A pair of adjacent tyrosines, just past a glycine-proline-glycine turn, marks this site on the target, an L,D-TPase catalytic domain-containing protein from the Terrabacteria group. Facing them is a helical minibinder of 69 residues. Every structure and binding effect described here is computed, and none is measured.

Target: MISGGMEVEVAEDEPWIDVDLSDQMVYAYVGRELVNSFLVSTGTWRTPTVTGQYRIYVKYRYTDMAGPGYYLPDVPYTMYFYKGYGLHGTYWHNNFGTPMSHGCINLRTEDAAWLFDFASVGTLVNIHD

Starting binder: DELTVDEKDYKEFLRGEFKIYTDLMNGKLSKKEAKKKARKLFKKYPGELIYMMMNMDIAMKYYKEYLKQ

Folding the sequences together gives this model.
């Protein structure tokens, strides 16, 4: 399967996630079958969301996101796929469909909950323009 | 994107955020205390939180000044 100009090699029954930065959409697939989709907010032009193929390496029902000079407690339904980048719920804005983040993929909390239950550690995340 | 913030309110928000972070890292606050303070701060400055998250390069510049005291 080709998505965003990249070959996506998945089994017929394999759940995976497609992130379309141009559409500001996350698509949940099982093999070639689209099973759900969500309007999201990805990185701004100054802090864009990385493209490529990644695999979720850790999931937290709640996690604190902190770095030098900032602290965001209890970010819900966080699924990290590359360094500190992940898909997660969002309690601080409702402006989905507009790039708003520092590189993460912001979902409505209820959408993140669905995706969290859908995905596992090792689930492919394909991110493209 | 049309989000704007008052600079005085944004600086006040950032000082609050920076103090929580540094107190947590320096062991002056527990995680429980830090979460309580953060929730209060975010209720008071919801637009400023959004602005910080969209403009973390700007927030980092203010953080560097904060560290100079």
């Amino acid at each position: 399967m080709i998505s965003g100009g990249m070959e996506v090699e998945v089994a017929e029954d394999e759940p995976w996630i497609d992130v379309d930065l141009s559409d500001q959409m996350v698509y949940a697939y099982v093999g070639r079958e689209l099973v759900n989709s969500f309007l999201v907010s990805t990185g701004t032009w100054r802090t864009p969301t990385v493209t490529g193929q990644y695999r979720i390496y850790v999931k937290y029902r709640y996690t604190d996101m902190a770095g030098p000079g900032y602290y965001l407690p209890d970010v819900p339904y966080t699924m990290y796929f590359y360094k500190g980048y992940g898909l997660h719920g969002t309690y601080w804005h409702n402006n989905f469909g507009t790039p708003m983040s520092h590189g993460c993929i912001n979902l409505r909390t209820e959408d993140a909950a669905w995706l969290f239950d859908f995905a596992s550690v090792g689930t492919l995340v394909n991110i493209h323009d | 994107d049309e989000l704007t913030v008052d600079e005085k309110d944004y600086k006040e928000f950032l000082r609050g955020e920076f103090k929580i972070y540094t107190d947590l890292m320096n062991g002056k606050l527990s995680k429980k205390e830090a979460k309580k303070k953060a929730r209060k701060l975010f209720k008071k400055y919801p637009g400023e939180l959004i602005y910080m998250m969209m403009n973390m390069d700007i927030a980092m510049k203010y953080y560097k000044e904060y560290l100079k005291q």

Each mutant is made from the best design so far and compared with it, beginning with the starting binder.

## M56N

Q: Does M56N improve predicted binding?

A: No, it is a predicted regression. Met56, in the binder's fourth helix, lies against target Tyr70 and His102, and with asparagine there the binder cannot be placed reliably. A shorter, polar side chain probably covers the two rings less well.

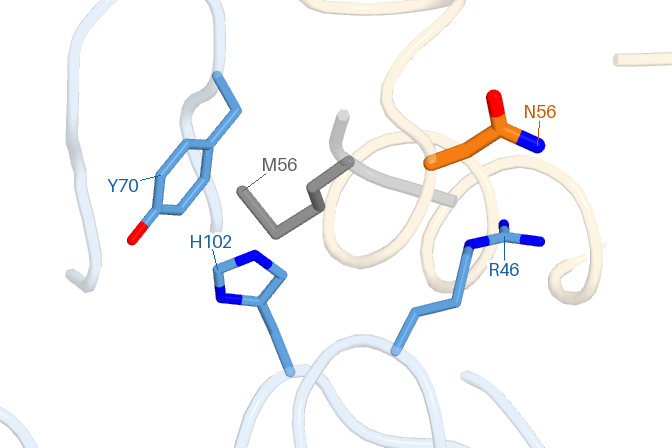
M56N, overlaid on the earlier pose near target Arg46, Tyr70 and His102, with the old side chain gray, the new one orange and target residues blue. Each close-up shows one of several predicted models, with close polar atoms joined by dashes; a bond that most other predictions lack is treated as absent in the text.

## Y63E

Q: Would Y63E be expected to raise or lower binding?

A: Lower it, most likely. Binder Tyr63, also in the fourth helix, covers Pro68 and Gly69 of the target's turn. The mutant's binding position is uncertain, but a charged glutamate seems a poor substitute for a flat ring against proline and exposed backbone.

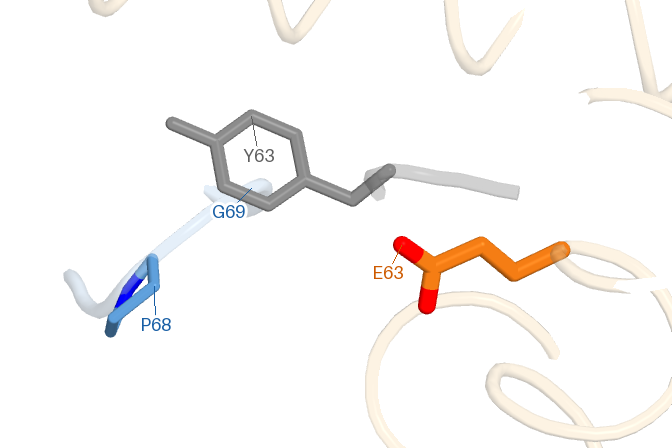
Y63E, overlaid on the earlier pose beside target Pro68 and Gly69.

## I50P + M56W

Q: Is predicted binding diminished by I50P + M56W?

A: Yes, the prediction is weaker. Binder Ile50 originally touches target Trp92 and His93, while Met56 meets target Tyr70 and His102. No dependable complex emerges for the mutant. Proline may disturb the third helix, or tryptophan may be too bulky, and the two effects cannot be separated.

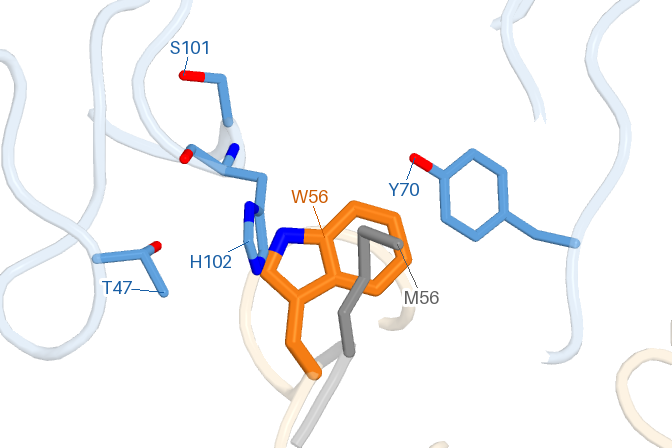
M56W among target Thr47, Tyr70, Ser101 and His102.

## A38I

Q: Would A38I outcompete the best design so far?

A: No, it is predicted to lose. Ala38, in the binder's second helix, tucks its methyl group against target Tyr71 and Pro73. With isoleucine the docking is uncertain, possibly because a branched side chain holds the helix away from the target.

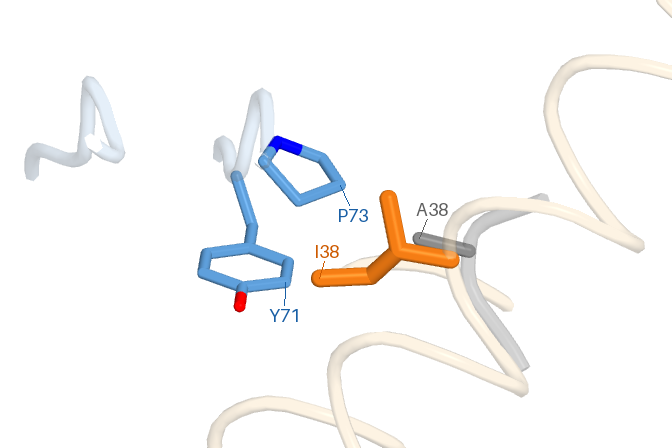
A38I, overlaid on the earlier pose next to target Tyr71 and Pro73.

## F42W

Q: Is F42W something I'd regret ordering?

A: Probably, since predicted binding gets worse. Phe42, in the binder's second helix, nestles among target Leu72, Pro73 and Tyr91. The mutant has no convincing bound arrangement, which suggests that ring size and shape matter here as well as aromatic character.

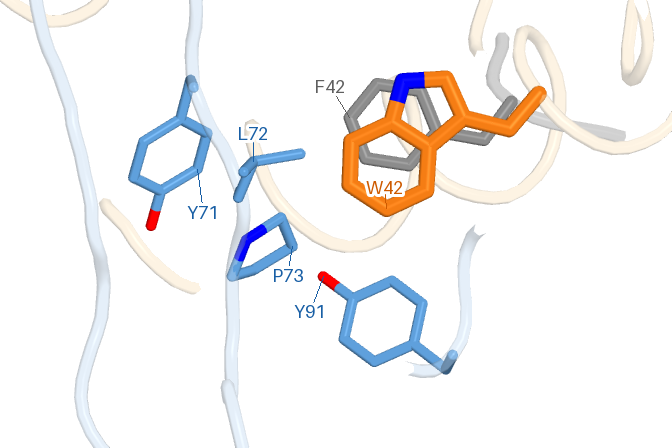
F42W with target Tyr71, Leu72, Pro73 and Tyr91.

## I20M

Q: Is I20M worth synthesizing for tighter binding?

A: Probably not, as computed binding looks about the same. In the binder's first helix, methionine touches target Tyr71 as Ile20 does, so either nonpolar side chain seems adequate. Binder Glu17 loses its packing against that tyrosine, and binder Lys35 its salt bridge to target Asp64, at no evident net cost. The change is not kept.

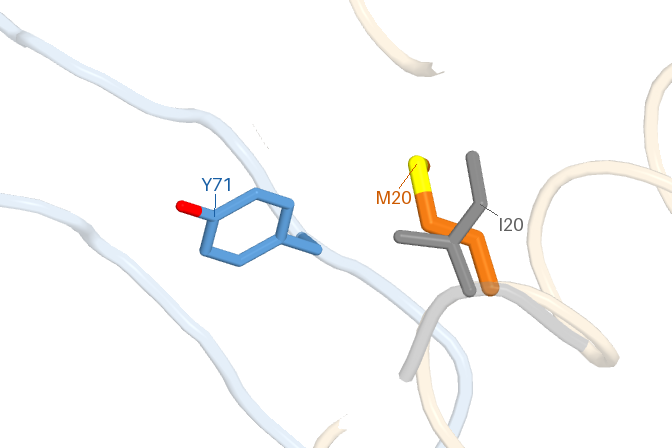
I20M beside target Tyr71.

## R39N + F42A

Q: Does R39N + F42A represent an improvement?

A: No, the predicted regression is large. Binder Arg39 forms a salt bridge with target Asp74, and binder Phe42 rests among target Leu72, Pro73 and Tyr91. The mutant removes both the charge and the ring from the second helix and cannot be positioned with confidence. Either loss could be responsible.

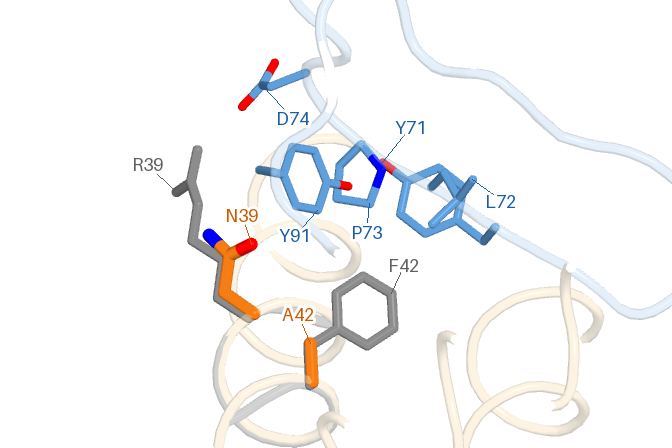
R39N + F42A, overlaid on the earlier pose near target Tyr71, Leu72, Pro73, Asp74 and Tyr91.

## A38S + N55H

Q: Would A38S + N55H be expected to raise or lower binding?

A: Raise it, by the prediction, and this becomes the best design so far. In a binder loop, Asn55 only grazes target Arg46, whereas His55 hydrogen-bonds to it. Binder Ser38 keeps alanine's contact with target Pro73 but not with Tyr71. Elsewhere, binder Tyr21 gains target Tyr70, and binder Ile20 leaves target Tyr71. The hydrogen bond is a plausible source of the gain, though this mutant alone cannot show that.

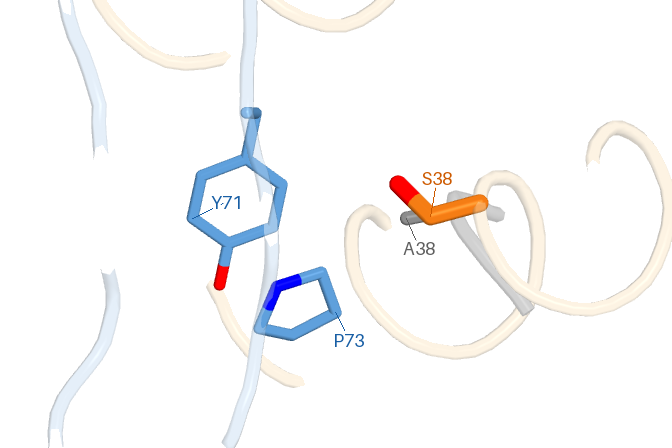
A38S next to target Tyr71 and Pro73.

## K8E + A59M

Q: Is predicted binding diminished by K8E + A59M?

A: No, modelled binding is enhanced, and both changes are carried forward. In the binder's fourth helix, Ala59 has no consistent contact, while the longer Met59 brushes target Pro68, Gly69 and Tyr70. Binder position 8, in the first helix, makes no lasting contact as lysine or glutamate. Extra cover for the turn may help, but these light contacts leave the cause unsettled.

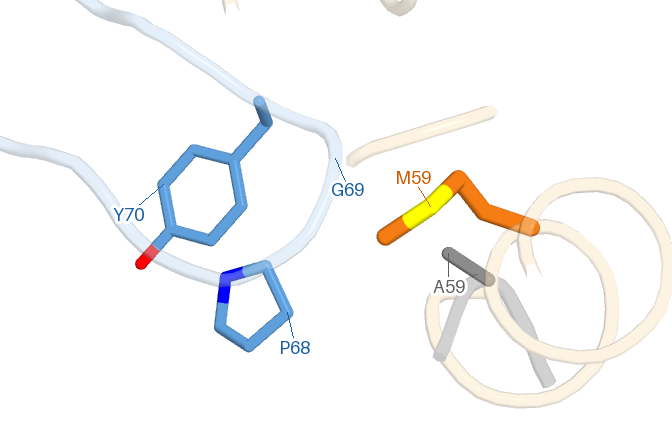
A59M near target Pro68, Gly69 and Tyr70.

## M53Y + M60I

Q: Would M53Y + M60I outcompete the best design so far?

A: No, it would be expected to lose. Met53, in the binder's third helix, touches target Leu72 and Trp92. Tyrosine keeps both, reaches target His93, Met100 and Ser101, and hydrogen-bonds to Asn106. Binder Tyr21 also gains a hydrogen bond to the target Gly67 backbone. However, binder Ile60 only skims target Pro68, where Met60 sits firmly. That loss, or strain around the new ring, may outweigh the added contacts.

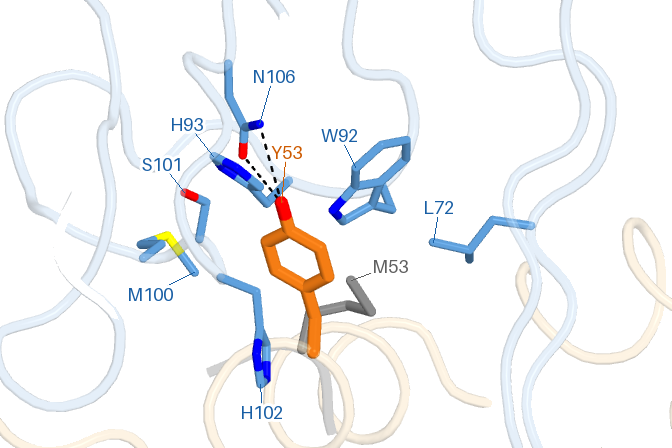
M53Y among target Leu72, Trp92, His93, Met100, Ser101 and Asn106.

## S38I + I50N

Q: Would I regret ordering S38I + I50N?

A: Probably, because computed binding worsens. Binder Ile38 adds target Tyr71 to serine's contact with Pro73, but nearby Ala34 loses that tyrosine and Lys35 stops packing against target Asp74. Binder Asn50 keeps isoleucine's contact with target His93 but gives up Trp92. Crowding at the second helix and uncovering the tryptophan are both plausible costs.

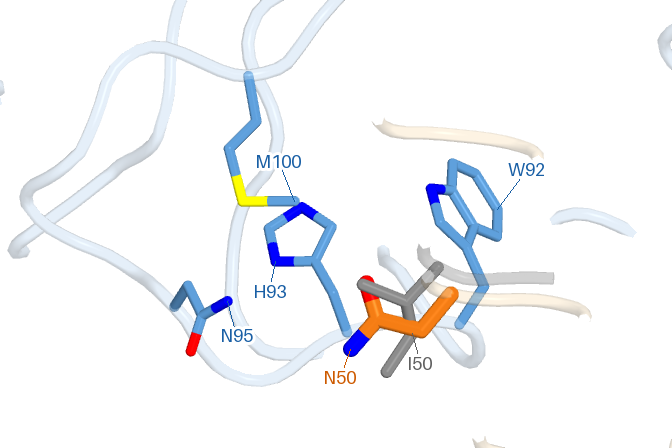
I50N with target Trp92, His93, Asn95 and Met100.

## Y21M + L49E

Q: Is Y21M + L49E worth making if I want tighter binding?

A: No, it is predicted to bind far worse. Tyr21, in the binder's first helix, spans the target from Gly67 to Tyr70, and Leu49, in its third, leans on target Trp92. The mutant yields no trustworthy complex. Losing a broad ring over the turn could hurt, as could placing a charge at a nonpolar contact.

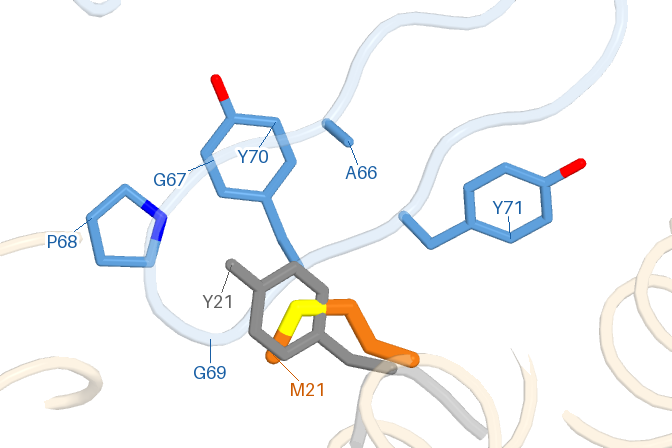
Y21M along target Ala66 through Tyr71.

## A34M + M59I

Q: Does A34M + M59I improve predicted binding?

A: No, the computed result is a large regression. Binder Met34 touches target Tyr71, as alanine does. Binder Ile59 still grazes target Pro68 and Tyr70 but lacks methionine's light contact with Gly69. In the binder's second helix, Lys31 gains a salt bridge to target Asp64 while Lys35 loses target Tyr71. These modest shifts do not explain so large a drop.

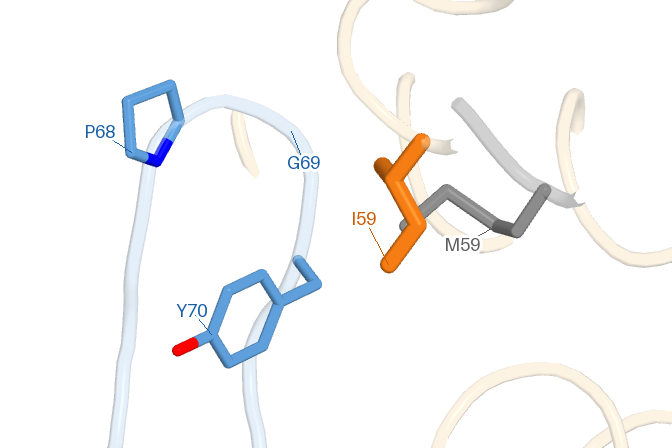
M59I near target Pro68, Gly69 and Tyr70.

## S38A

Q: Should I expect S38A to raise or lower binding?

A: Neither, as predicted binding stays about level, so the binder keeps Ser38. Alanine retains the contact with target Pro73 and regains Tyr71, as do binder Glu17 and Ile20. The two small residues appear interchangeable. That points to N55H as the useful half of A38S + N55H, although the design has since changed elsewhere.

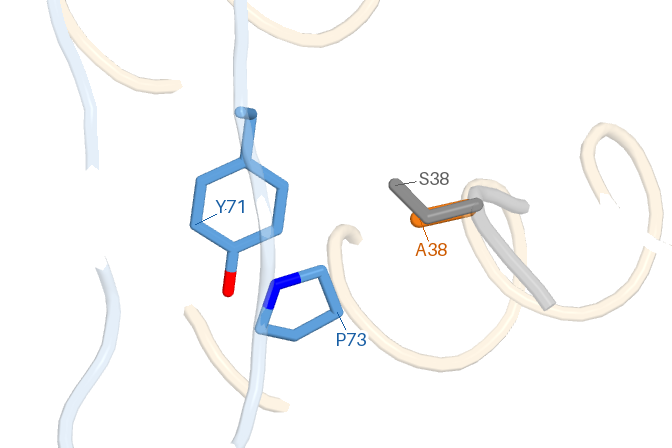
S38A beside target Tyr71 and Pro73.

## E17D + M53L

Q: Does E17D + M53L diminish predicted binding?

A: Yes, the prediction falls sharply. Binder Glu17 lies against target Tyr70 and hydrogen-bonds to the Tyr71 backbone, while binder Met53 spans target Leu72 and Trp92. Where the mutant sits is unclear. Both changes preserve the general chemistry but shorten the side chain, so reach may matter at one or both positions.

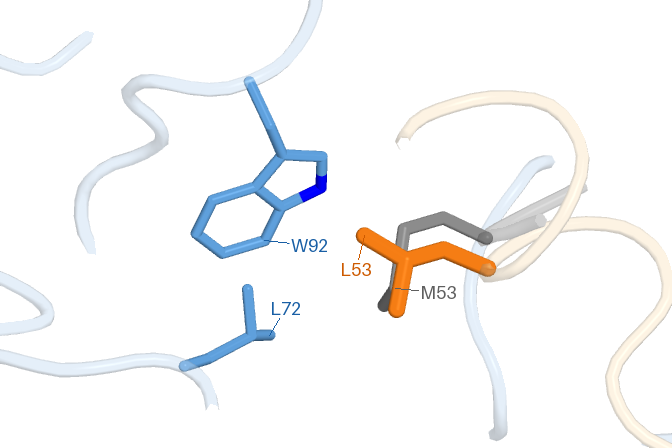
M53L with target Leu72 and Trp92.

## S38M + M56T

Q: Would S38M + M56T outcompete the best design so far?

A: No, it is predicted to lose by a wide margin. Binder Thr56 keeps the contact with target His102 and adds a hydrogen bond to it, but loses methionine's hold on Tyr70. Binder Met38 touches target Tyr71 as well as serine's partner Pro73, while binder Ala34 leaves that tyrosine and Met53 leaves target Trp92. Neither change is isolated, but the result fits a preference for a small residue at 38 and a long, flexible one at 56.

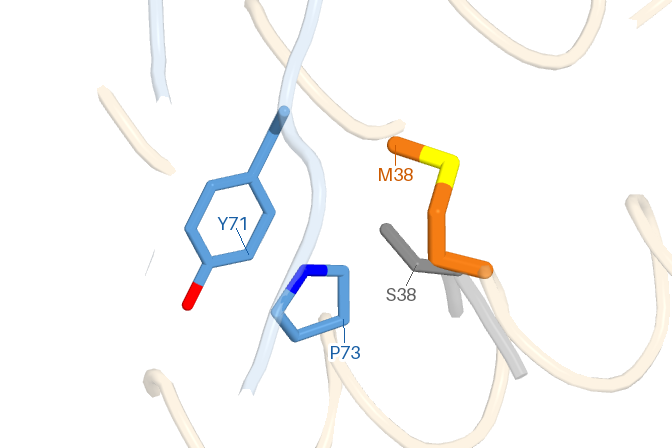
S38M next to target Tyr71 and Pro73.

## I50E

Q: Is I50E an order I'd regret?

A: No, it improves predicted binding and is carried forward. Like isoleucine, binder Glu50 rests against target Trp92 and His93, and it adds a hydrogen bond to Asn95. Binder Leu49 also picks up target Tyr91. Glutamate's methylene groups probably preserve the packing while its tip reaches a polar partner. The shorter asparagine in S38I + I50N has neither the tryptophan contact nor that hydrogen bond.

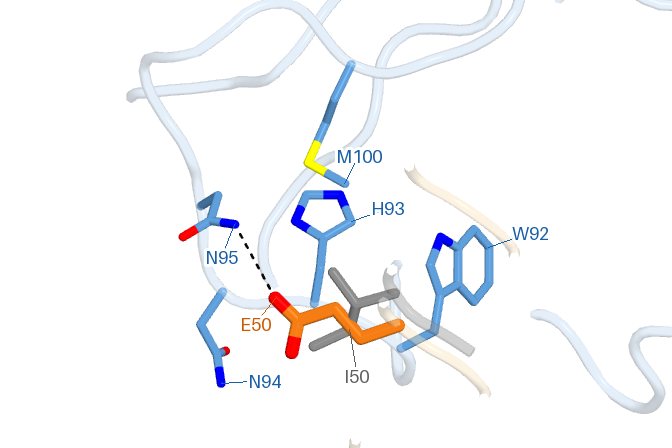
I50E among target Trp92, His93, Asn94, Asn95 and Met100.

## F18H

Q: Is F18H worth synthesizing if my goal is tighter binding?

A: Probably not, since modelled binding looks unchanged, and the change is not kept. In the binder's first helix, histidine covers target Gly69 as Phe18 does, suggesting that either flat ring serves. The hydrogen bond from binder Glu50 to target Asn95 disappears without a clear penalty, so it may not be the whole reason for glutamate's advantage.

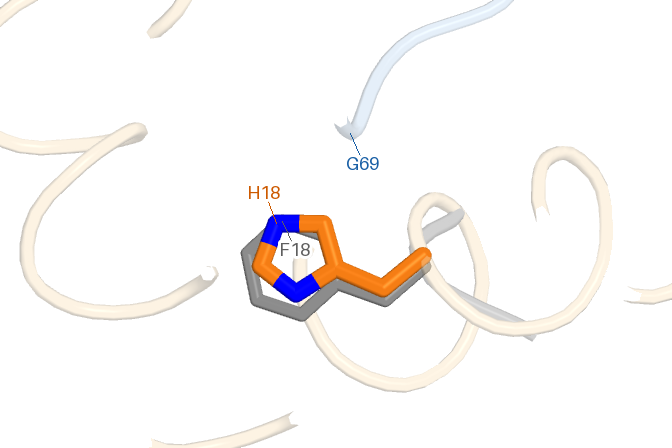
F18H beside target Gly69.

## The design and the site

The best design overall carries K8E + A38S + I50E + N55H + A59M. It is predicted to bind far better than the starting binder, and its interface is modelled with confidence.

Final binder: DELTVDEEDYKEFLRGEFKIYTDLMNGKLSKKEAKKKSRKLFKKYPGELEYMMMHMDIMMKYYKEYLKQ

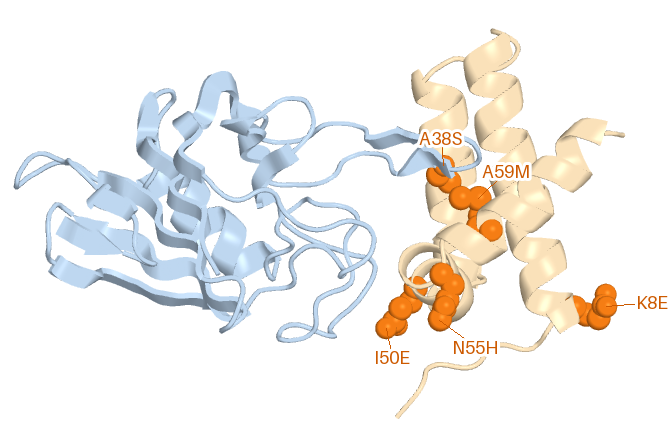
The whole final complex, with the target pale blue, the binder pale orange and side chains that differ from the start as orange spheres.

The predictions favor broad cover over the target's turn and adjoining tyrosine, from Gly67 to Tyr70. The binder supplies it with the rings of Tyr21 and Tyr63 and the flexible chains of Met56, Met59 and Met60, while its Glu17 reaches the target Tyr71 backbone. Single changes support Tyr63 and Met56; the evidence for the others comes from paired changes.

Around target Pro73, the predictions favor alanine or serine at binder position 38 and phenylalanine at 42. Near target Trp92 they favor glutamate at binder position 50 and, less certainly, Leu49 and Met53. Binder His55 probably helps through target Arg46. There is some freedom in the first helix, where position 18 tolerates histidine and 20 tolerates methionine.

On the binder, the predictions argue against bulk at 38, tryptophan at 42, a short polar residue at 56 and glutamate at 63. They favor side chains of the right reach and shape that keep the existing packing intact, since extra contacts alone do not ensure better predicted binding.